The target was a CheW-like domain-containing protein from unclassified candidate division Zixibacteria.

Target sequence: MKQYLCFKVRGHLLGIDISNVIEIMKPESNRLSSLTSESGTFEFQGRTLTAIHLGDVLLGEQVKYDTSNRVLISRLGDLKAGLIVDSAEEILRITDEKINPPDSASTPLNREFLEGYIALEERNIYLVSTEKLQNLVRVS

Starting nanobody (VHH), numbered sequentially along the chain: QVQLQESGGGLVQAGGSLRLSCAASGNINSLPAMGWYRQAPGKEREFVAGIKLANIYYADSVKGRFTISRDNAKNTVYLQMNSLKPEDTAVYYCAAEDITGDYLYWGQGTQVTVSS

Computed backbone of the complex, before any changes:
């Protein structure tokens, strides 16, 4: 059984393997500007982490900032980063559904950062690749 | 809405074992965190063990003696309590947190009594 944390970016439903998610963080109101800034980093538990704005990465669009925003503190290979998303939605448990290759999807999402998708009756869930997102983490 | 139902509490002698169960019903696909707290008479409720996303956490006082596990097919979290001590005597509460972090759910509690 596979488990994915499902989240939204600009109306698109995405998933990340839950084994790579350390924390679902609410941005504080006084820190929202630093997560929306061009700094590219933020503080988590005394460490500076890269912020990856998935709206920009996947669609060239800014994440809509309101109280529903979450930062997914995630393992990307040997590195850690925060994935900024519009909302966290649910945990999807997969037993029998097939993961389809990303090249077969009709989607405006940048397939470079997807590992595949799961086709559901009403919508697809696009699975982000932590391996490919790792390439966006600042080496410092 | 999420409802949590504990079971498995009881009376046991020091050095003994108990296994607590907590069955979740309702919108269980939105529960990234489930775990156990306990409250002894006259004391504040304290964390015991939890599963959050893919990670497991224990209070220092129970490390090595208690094991938390989760059966996703049965929507149940378990607490295996071994080498029980009189200081483990408390009401044990199942707790869960929703995906937004805005809602915290509690069970009704189950009594664990460890006699010397």
């Amino acid at each position: 059984m596979k488990q994915y944390l499902c989240f939204k970016v600009r109306g698109h439903l995405l998933g990340i393997d839950i084994s790579n998610v350390i924390e679902i963080m609410k941005p504080e109101s006084n820190r929202l500007s630093s997560l929306t800034s061009e700094s590219g980093t933020f503080e988590f538990q005394g460490r500076t982490l890269t912020a990856i704005h998935l709206g920009d990465v996947l669609l060239g669009e800014q994440v809509k900032y309101d109280t529903s925003n979450r930062v997914l503190i995630s393992r990307l290979g040997d590195l850690k980063a925060g994935l900024i998303v519009d909302s966290a939605e649910e945990i999807l448990r997969i037993t029998d559904e097939k993961i389809n290759p990303p090249d077969s999807a009709s989607t405006p999402l940048n397939r470079e950062f997807l590992e595949g998708y799961i086709a559901l009756e009403e919508r697809n869930i696009y699975l982000v690749s932590t391996e490919k997102l790792q390439n966006l983490v600042r080496v410092s | 809405q999420v409802q949590l139902q504990e079971s498995g509490g009881g009376l046991v002698q020091a050095g003994g074992s108990l296994r607590l169960s907590c069955a979740a019903s309702g919108n269980i696909n939105s529960l990234p965190a489930m775990g156990w707290y306990r409250q002894a008479p006259g004391k504040e409720r304290e964390f015991v063990a939890g599963i959050k996303l893919a990670n497991i956490y224990y209070a220092d006082s129970v490390k090595g003696r208690f094991t938390i596990s989760r059966d996703n097919a049965k929507n149940t979290v378990y607490l295996q309590m071994n080498s029980l001590k009189p200081e483990d005597t408390a009401v044990y509460y199942c707790a869960a947190e929703d995906i937004t972090g805005d809602y915290l759910y509690w069970g009704q509690g189950t009594q664990v009594t460890v006699s010397s």

All structures and effects described here were predicted computationally rather than measured.

## Variant 1: P32W

P32W replaced a CDR1 proline that only grazed the target's I24 and I91. Our calculations indicated that it favored complex formation. The tryptophan lay against target E23 and I24, probably covering surface that proline could not reach. Binder L53 gave up its contacts with those two residues, binder N55 gained a hydrogen bond to the backbone of target V21, and the two chains' like charges at binder R70 and target R93 were no longer close. This variant became the working design.

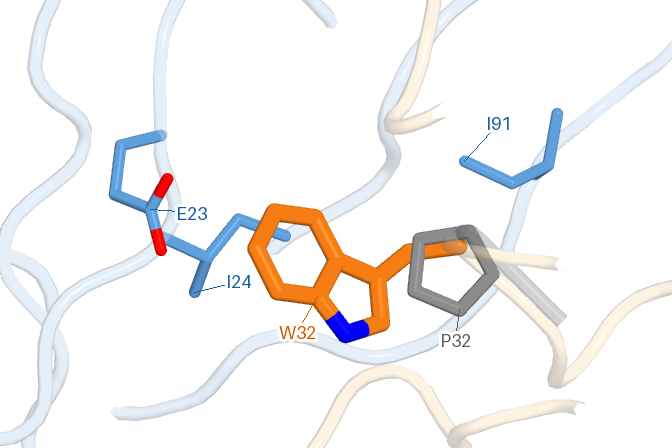
P32W beside target E23, I24 and I91, with the old side chain in gray, the new one in orange and target residues in blue. In every panel, a dashed line is a polar contact in that particular model; only those that persist from model to model count as bonds in the text.

## Variant 2: D102E

D102E lengthened a CDR3 aspartate that formed a salt bridge with target K26. Following the mutation, the modelled complex showed essentially unchanged binding. The glutamate only brushed target K26 and R70, but keeping a negative charge near them may have been enough. D102 was retained.

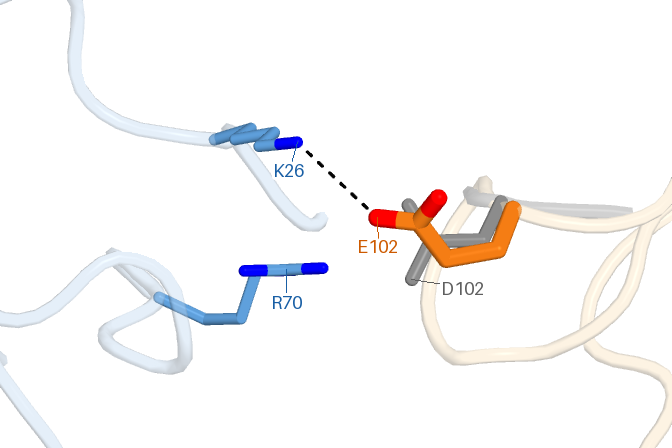
D102E with target K26 and R70.

## Variant 3: K52A

K52A shortened a CDR2 lysine paired with target E23. This mutation was expected to lower affinity sharply. Alanine made no lasting contact with the target, and a new contact between binder L53 and target L5 did not compensate. The salt bridge thus appeared to be a major anchor, and K52 was kept.

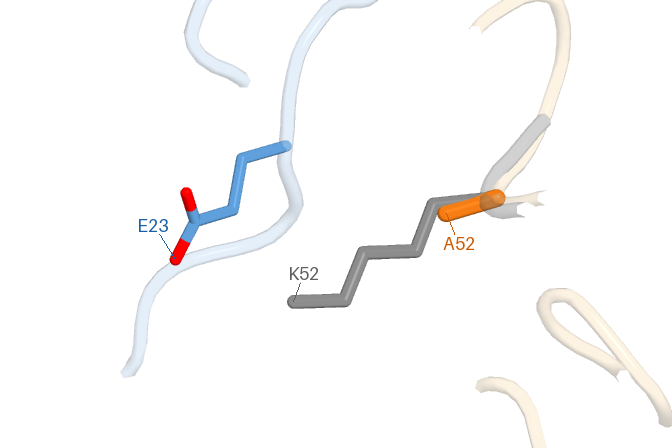
K52A with target E23.

## Variant 4: I28Q

I28Q altered a CDR1 isoleucine in marginal contact with target R93. It had a neutral influence on predicted binding. The glutamine found no steady partner, while binder L53 picked up a contact with target I91. Position 28 seemed peripheral, and the mutation was not carried forward.

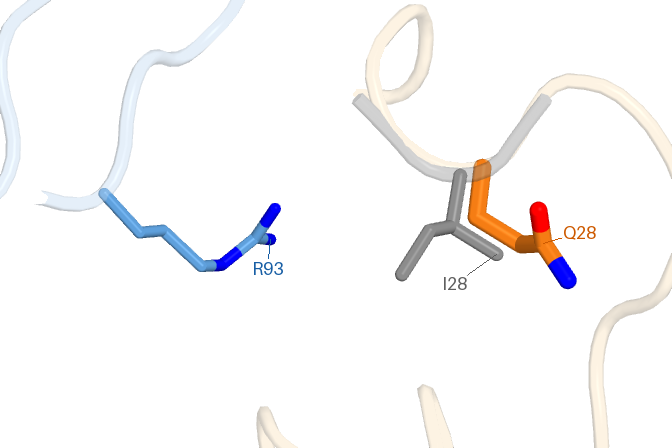
I28Q with target R93.

## Variant 5: L53D

L53D placed an acid in CDR2, where leucine had rested on target I18 and V21. It greatly worsened computed binding, and the complex could not be modelled reliably. A carboxylate pressed against nonpolar side chains would lose water without gaining a partner, which probably explained the result. L53 was retained.

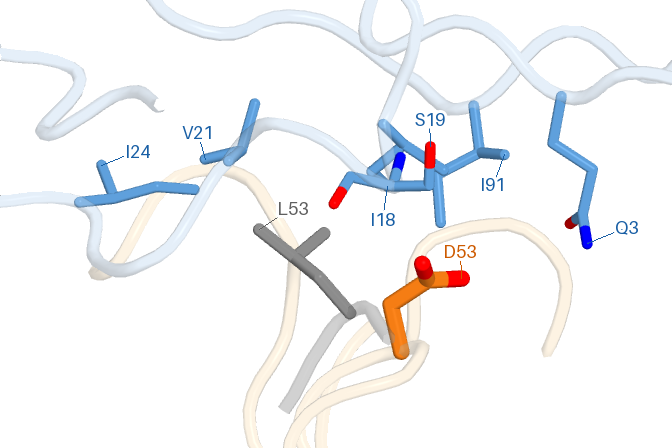
L53D with target Q3, I18, S19, V21, I24 and I91.

## Variant 6: I99L/T100N

I99L/T100N changed neighboring CDR3 residues. I99 had contacted target L5, I24, A88, E89 and E90, and T100 had made a backbone hydrogen bond to target R70. The predicted outlook for binding was negative. L99 held L5 and E90 and reached I91, but lost the others. N100 kept the backbone bond, leaned on R70 and added a hydrogen bond to the backbone of A88. The poorer fit at position 99 may have outweighed these gains, although this variant could not separate the two effects. Neither mutation was kept.

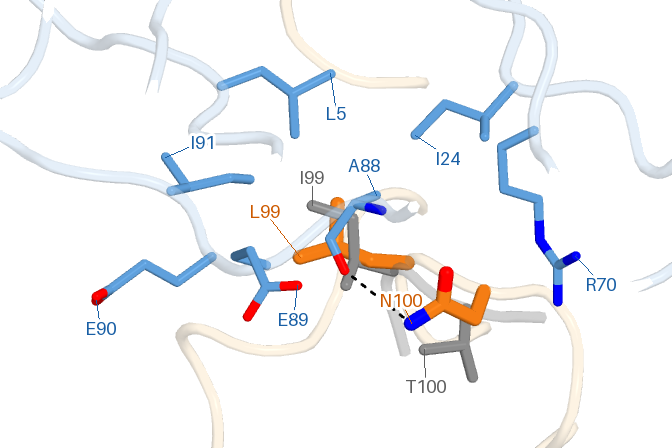
I99L/T100N with target L5, I24, R70, A88, E89, E90 and I91.

## Variant 7: L53V

L53V trimmed the CDR2 leucine that lay on target I18 and V21. Our calculations indicated that it disfavored complex formation. Valine touched the same residues, so the contacts alone did not explain the loss, though its shorter side chain may have filled the site less snugly. The working design kept leucine.

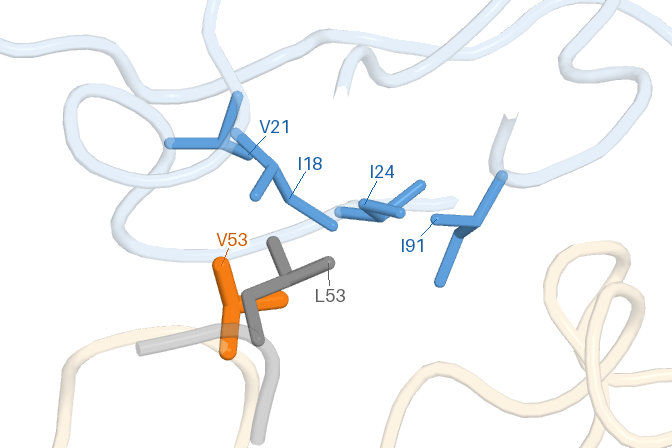
L53V with target I18, V21, I24 and I91.

## Variant 8: L53R/I99T

L53R/I99T made two hydrophobic residues polar: L53, beside target I18 and V21, and I99, on the patch around target L5 and I24. Following these mutations, modelled binding was severely impaired, and no dependable binding orientation emerged. Both changes plausibly disrupted nonpolar packing, but their shares of the loss were unknown. The pair was discarded.

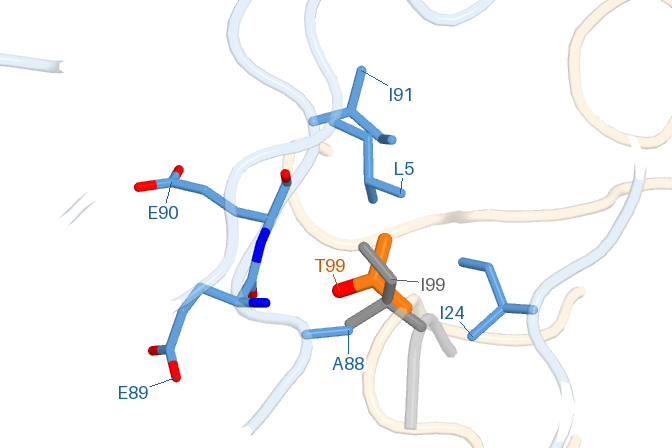
I99T, with the variant laid onto the earlier design's pose, and target L5, I24, A88, E89, E90 and I91.

## Variant 9: T100M

T100M replaced the CDR3 threonine whose contact was a backbone hydrogen bond to target R70. The mutation was expected to raise affinity. Methionine preserved that bond and settled against target S68, R70, S87 and A88. Its long, flexible side chain probably adapted to a surface that threonine had left uncovered. The working design now carried P32W/T100M.

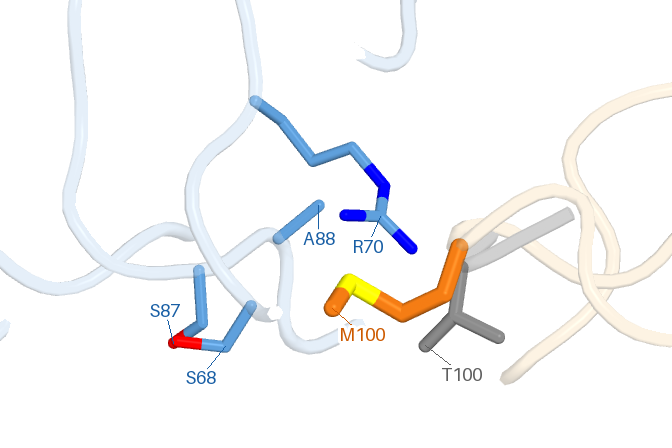
T100M with target S68, R70, S87 and A88.

## Variant 10: I99L

I99L was next made alone, at an isoleucine that by then touched target L5, I24, A88, E89, E90 and I91. This CDR3 mutation disfavored binding in the model. Leucine retained only L5, E90 and I91. Because the two amino acids are isomers, the loss pointed to shape, with isoleucine's branch near the backbone apparently suiting this patch better. I99 stayed.

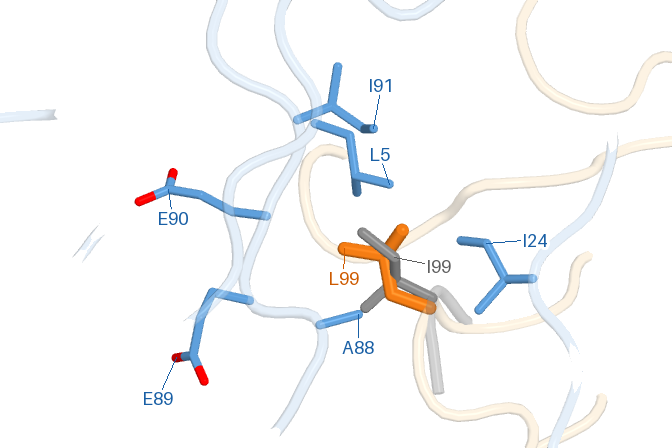
I99L with target L5, I24, A88, E89, E90 and I91.

## Variant 11: M100W

M100W enlarged the CDR3 residue that lay across target S68, R70, S87 and A88. It worsened predicted binding substantially. Tryptophan kept the backbone bond to R70 and added a hydrogen bond to the backbone of A88, but lost methionine's packing. Binder G101 also lost a backbone hydrogen bond to target K26, and binder D102 a salt bridge with target R70, both present in the working design. The rigid ring probably fitted poorly and disturbed the loop, and M100 was retained.

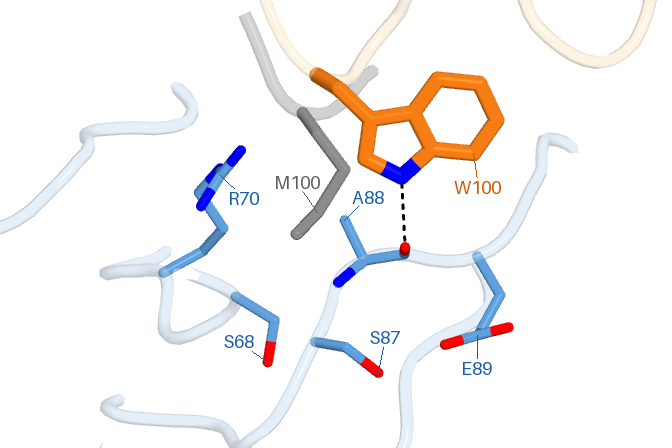
M100W with target S68, R70, S87, A88 and E89.

## Variant 12: N29S/I99L

N29S/I99L combined mutations in CDR1 and CDR3. N29 had made a backbone-to-backbone hydrogen bond with target I91 and another hydrogen bond to target R93, while I99 covered the patch around target L5 and I24. The computed outlook for binding was strongly negative. Serine kept the backbone pairing but lost R93, and leucine contacted only L5, E89 and E90. The decline exceeded that of I99L alone, suggesting that the bond to R93 mattered, although N29S was not tested separately. Neither mutation was adopted.

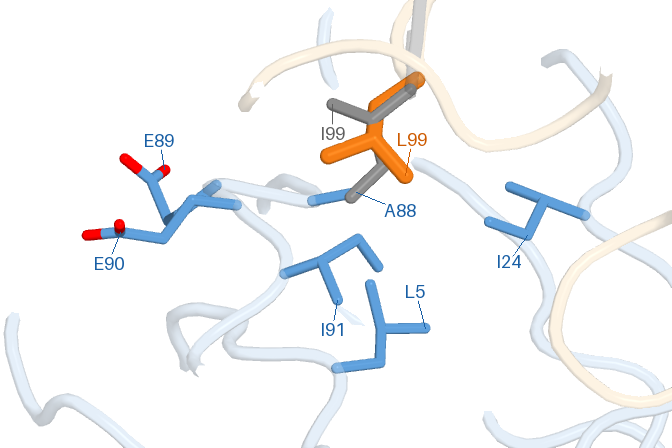
I99L with target L5, I24, A88, E89, E90 and I91.

## Variant 13: S30I/A54L

S30I/A54L introduced two larger hydrophobic side chains. S30 in CDR1 had no stable target contact, whereas A54 in CDR2 sat against the target's helical residues I18 and S19. Our calculations indicated that the pair favored complex formation. I30 only skimmed target E89, and L54 kept alanine's partners. Additional buried nonpolar surface was a plausible cause, but the contacts changed little and neither mutation could be credited alone. Both entered the working design.

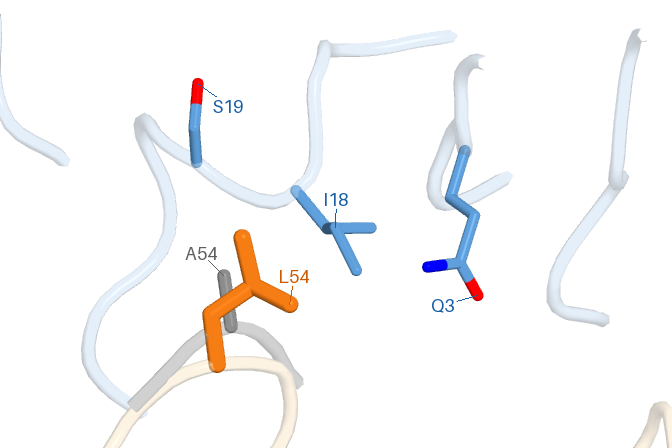
A54L with target Q3, I18 and S19.

## Variant 14: I99L

I99L was repeated in this new background, where the isoleucine still touched target L5, I24, A88, E89, E90 and I91. Following the mutation, the complex showed impaired predicted binding. Leucine lost I24 and E89. Contact with I24 had disappeared in every leucine variant at this position, suggesting that reaching it was part of isoleucine's advantage. I99 was again kept.

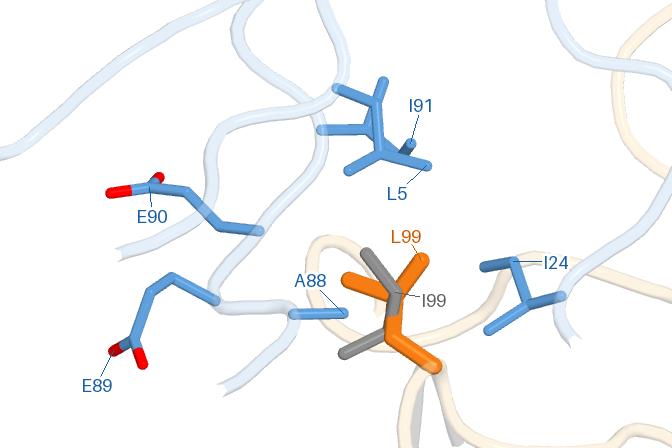
I99L with target L5, I24, A88, E89, E90 and I91.

## Variant 15: G101D

G101D added a charged side chain at a CDR3 glycine in light contact with target K26. It was expected to lower affinity markedly. The aspartate made no persistent target contact, and binder M100 no longer rested against target R70. Glycine may have permitted a loop conformation that aspartate could not easily adopt. The mutation was dropped.

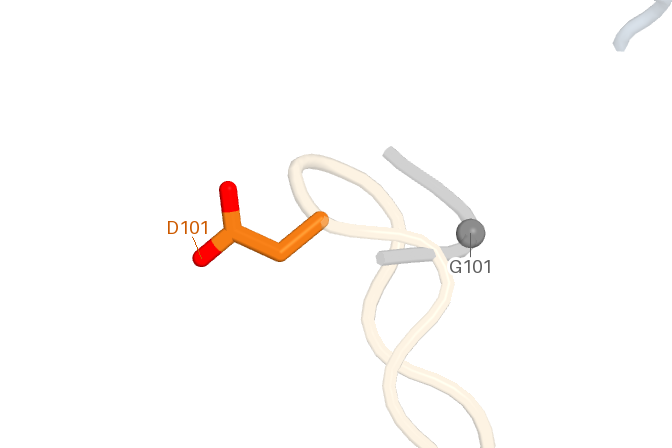
G101D, with the old binder laid onto the new pose and no target residue close enough to be drawn.

## Variant 16: L53F

L53F put an aromatic ring in place of the CDR2 leucine on target I18 and V21. It disfavored modelled binding, even though phenylalanine kept both partners and also reached target L5, E23, I24 and I91. The contacts did not account for the decline, though the ring may have crowded a site sized for leucine. The working design was unchanged.

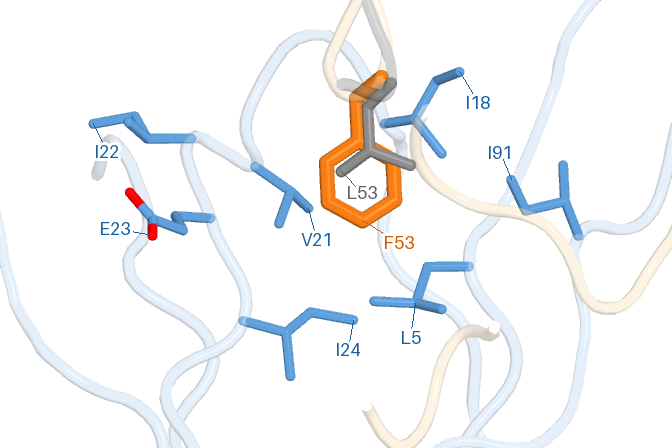
L53F with target L5, I18, V21, I22, E23, I24 and I91.

## The resulting design and the target's preferences

The best design overall carried S30I/P32W/A54L/T100M. It was predicted to bind far better than the starting nanobody, with a confidently modelled interface.

Final sequence: QVQLQESGGGLVQAGGSLRLSCAASGNINILWAMGWYRQAPGKEREFVAGIKLLNIYYADSVKGRFTISRDNAKNTVYLQMNSLKPEDTAVYYCAAEDIMGDYLYWGQGTQVTVSS

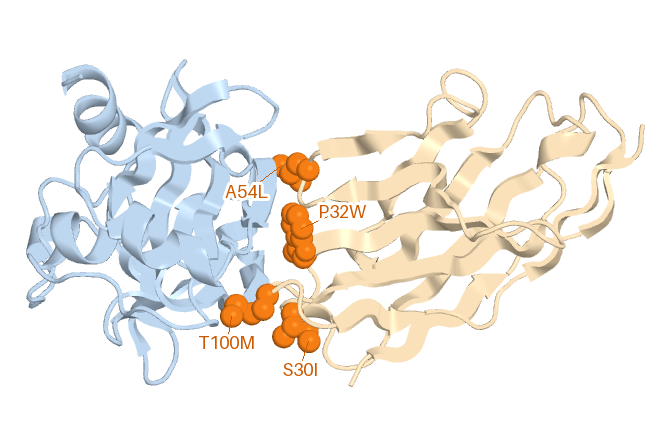
The whole final complex, with the target in pale blue, the binder in pale orange and side chains that differ from the start as orange spheres.

The predictions favored closely fitted hydrophobic side chains: leucine at binder position 53 on target I18 and V21, isoleucine at 99 on the strand residues L5, I24 and A88 to I91, tryptophan at 32 over E23 and I24, and methionine at 100 across S68, R70, S87 and A88. Isoleucine at 30 and leucine at 54 were favored as a pair.

Around this packing, the models supported a positive charge at binder position 52 for target E23, and probably asparagine at 29 for target I91 and R93. Either acid served at 102, where the final aspartate bridged target K26 and R70, and position 28 tolerated glutamine. The predictions argued against removing the lysine at 52, placing a charge or a smaller or larger side chain at 53, exchanging isoleucine for leucine at 99, putting tryptophan at 100, or replacing the glycine at 101 with aspartate.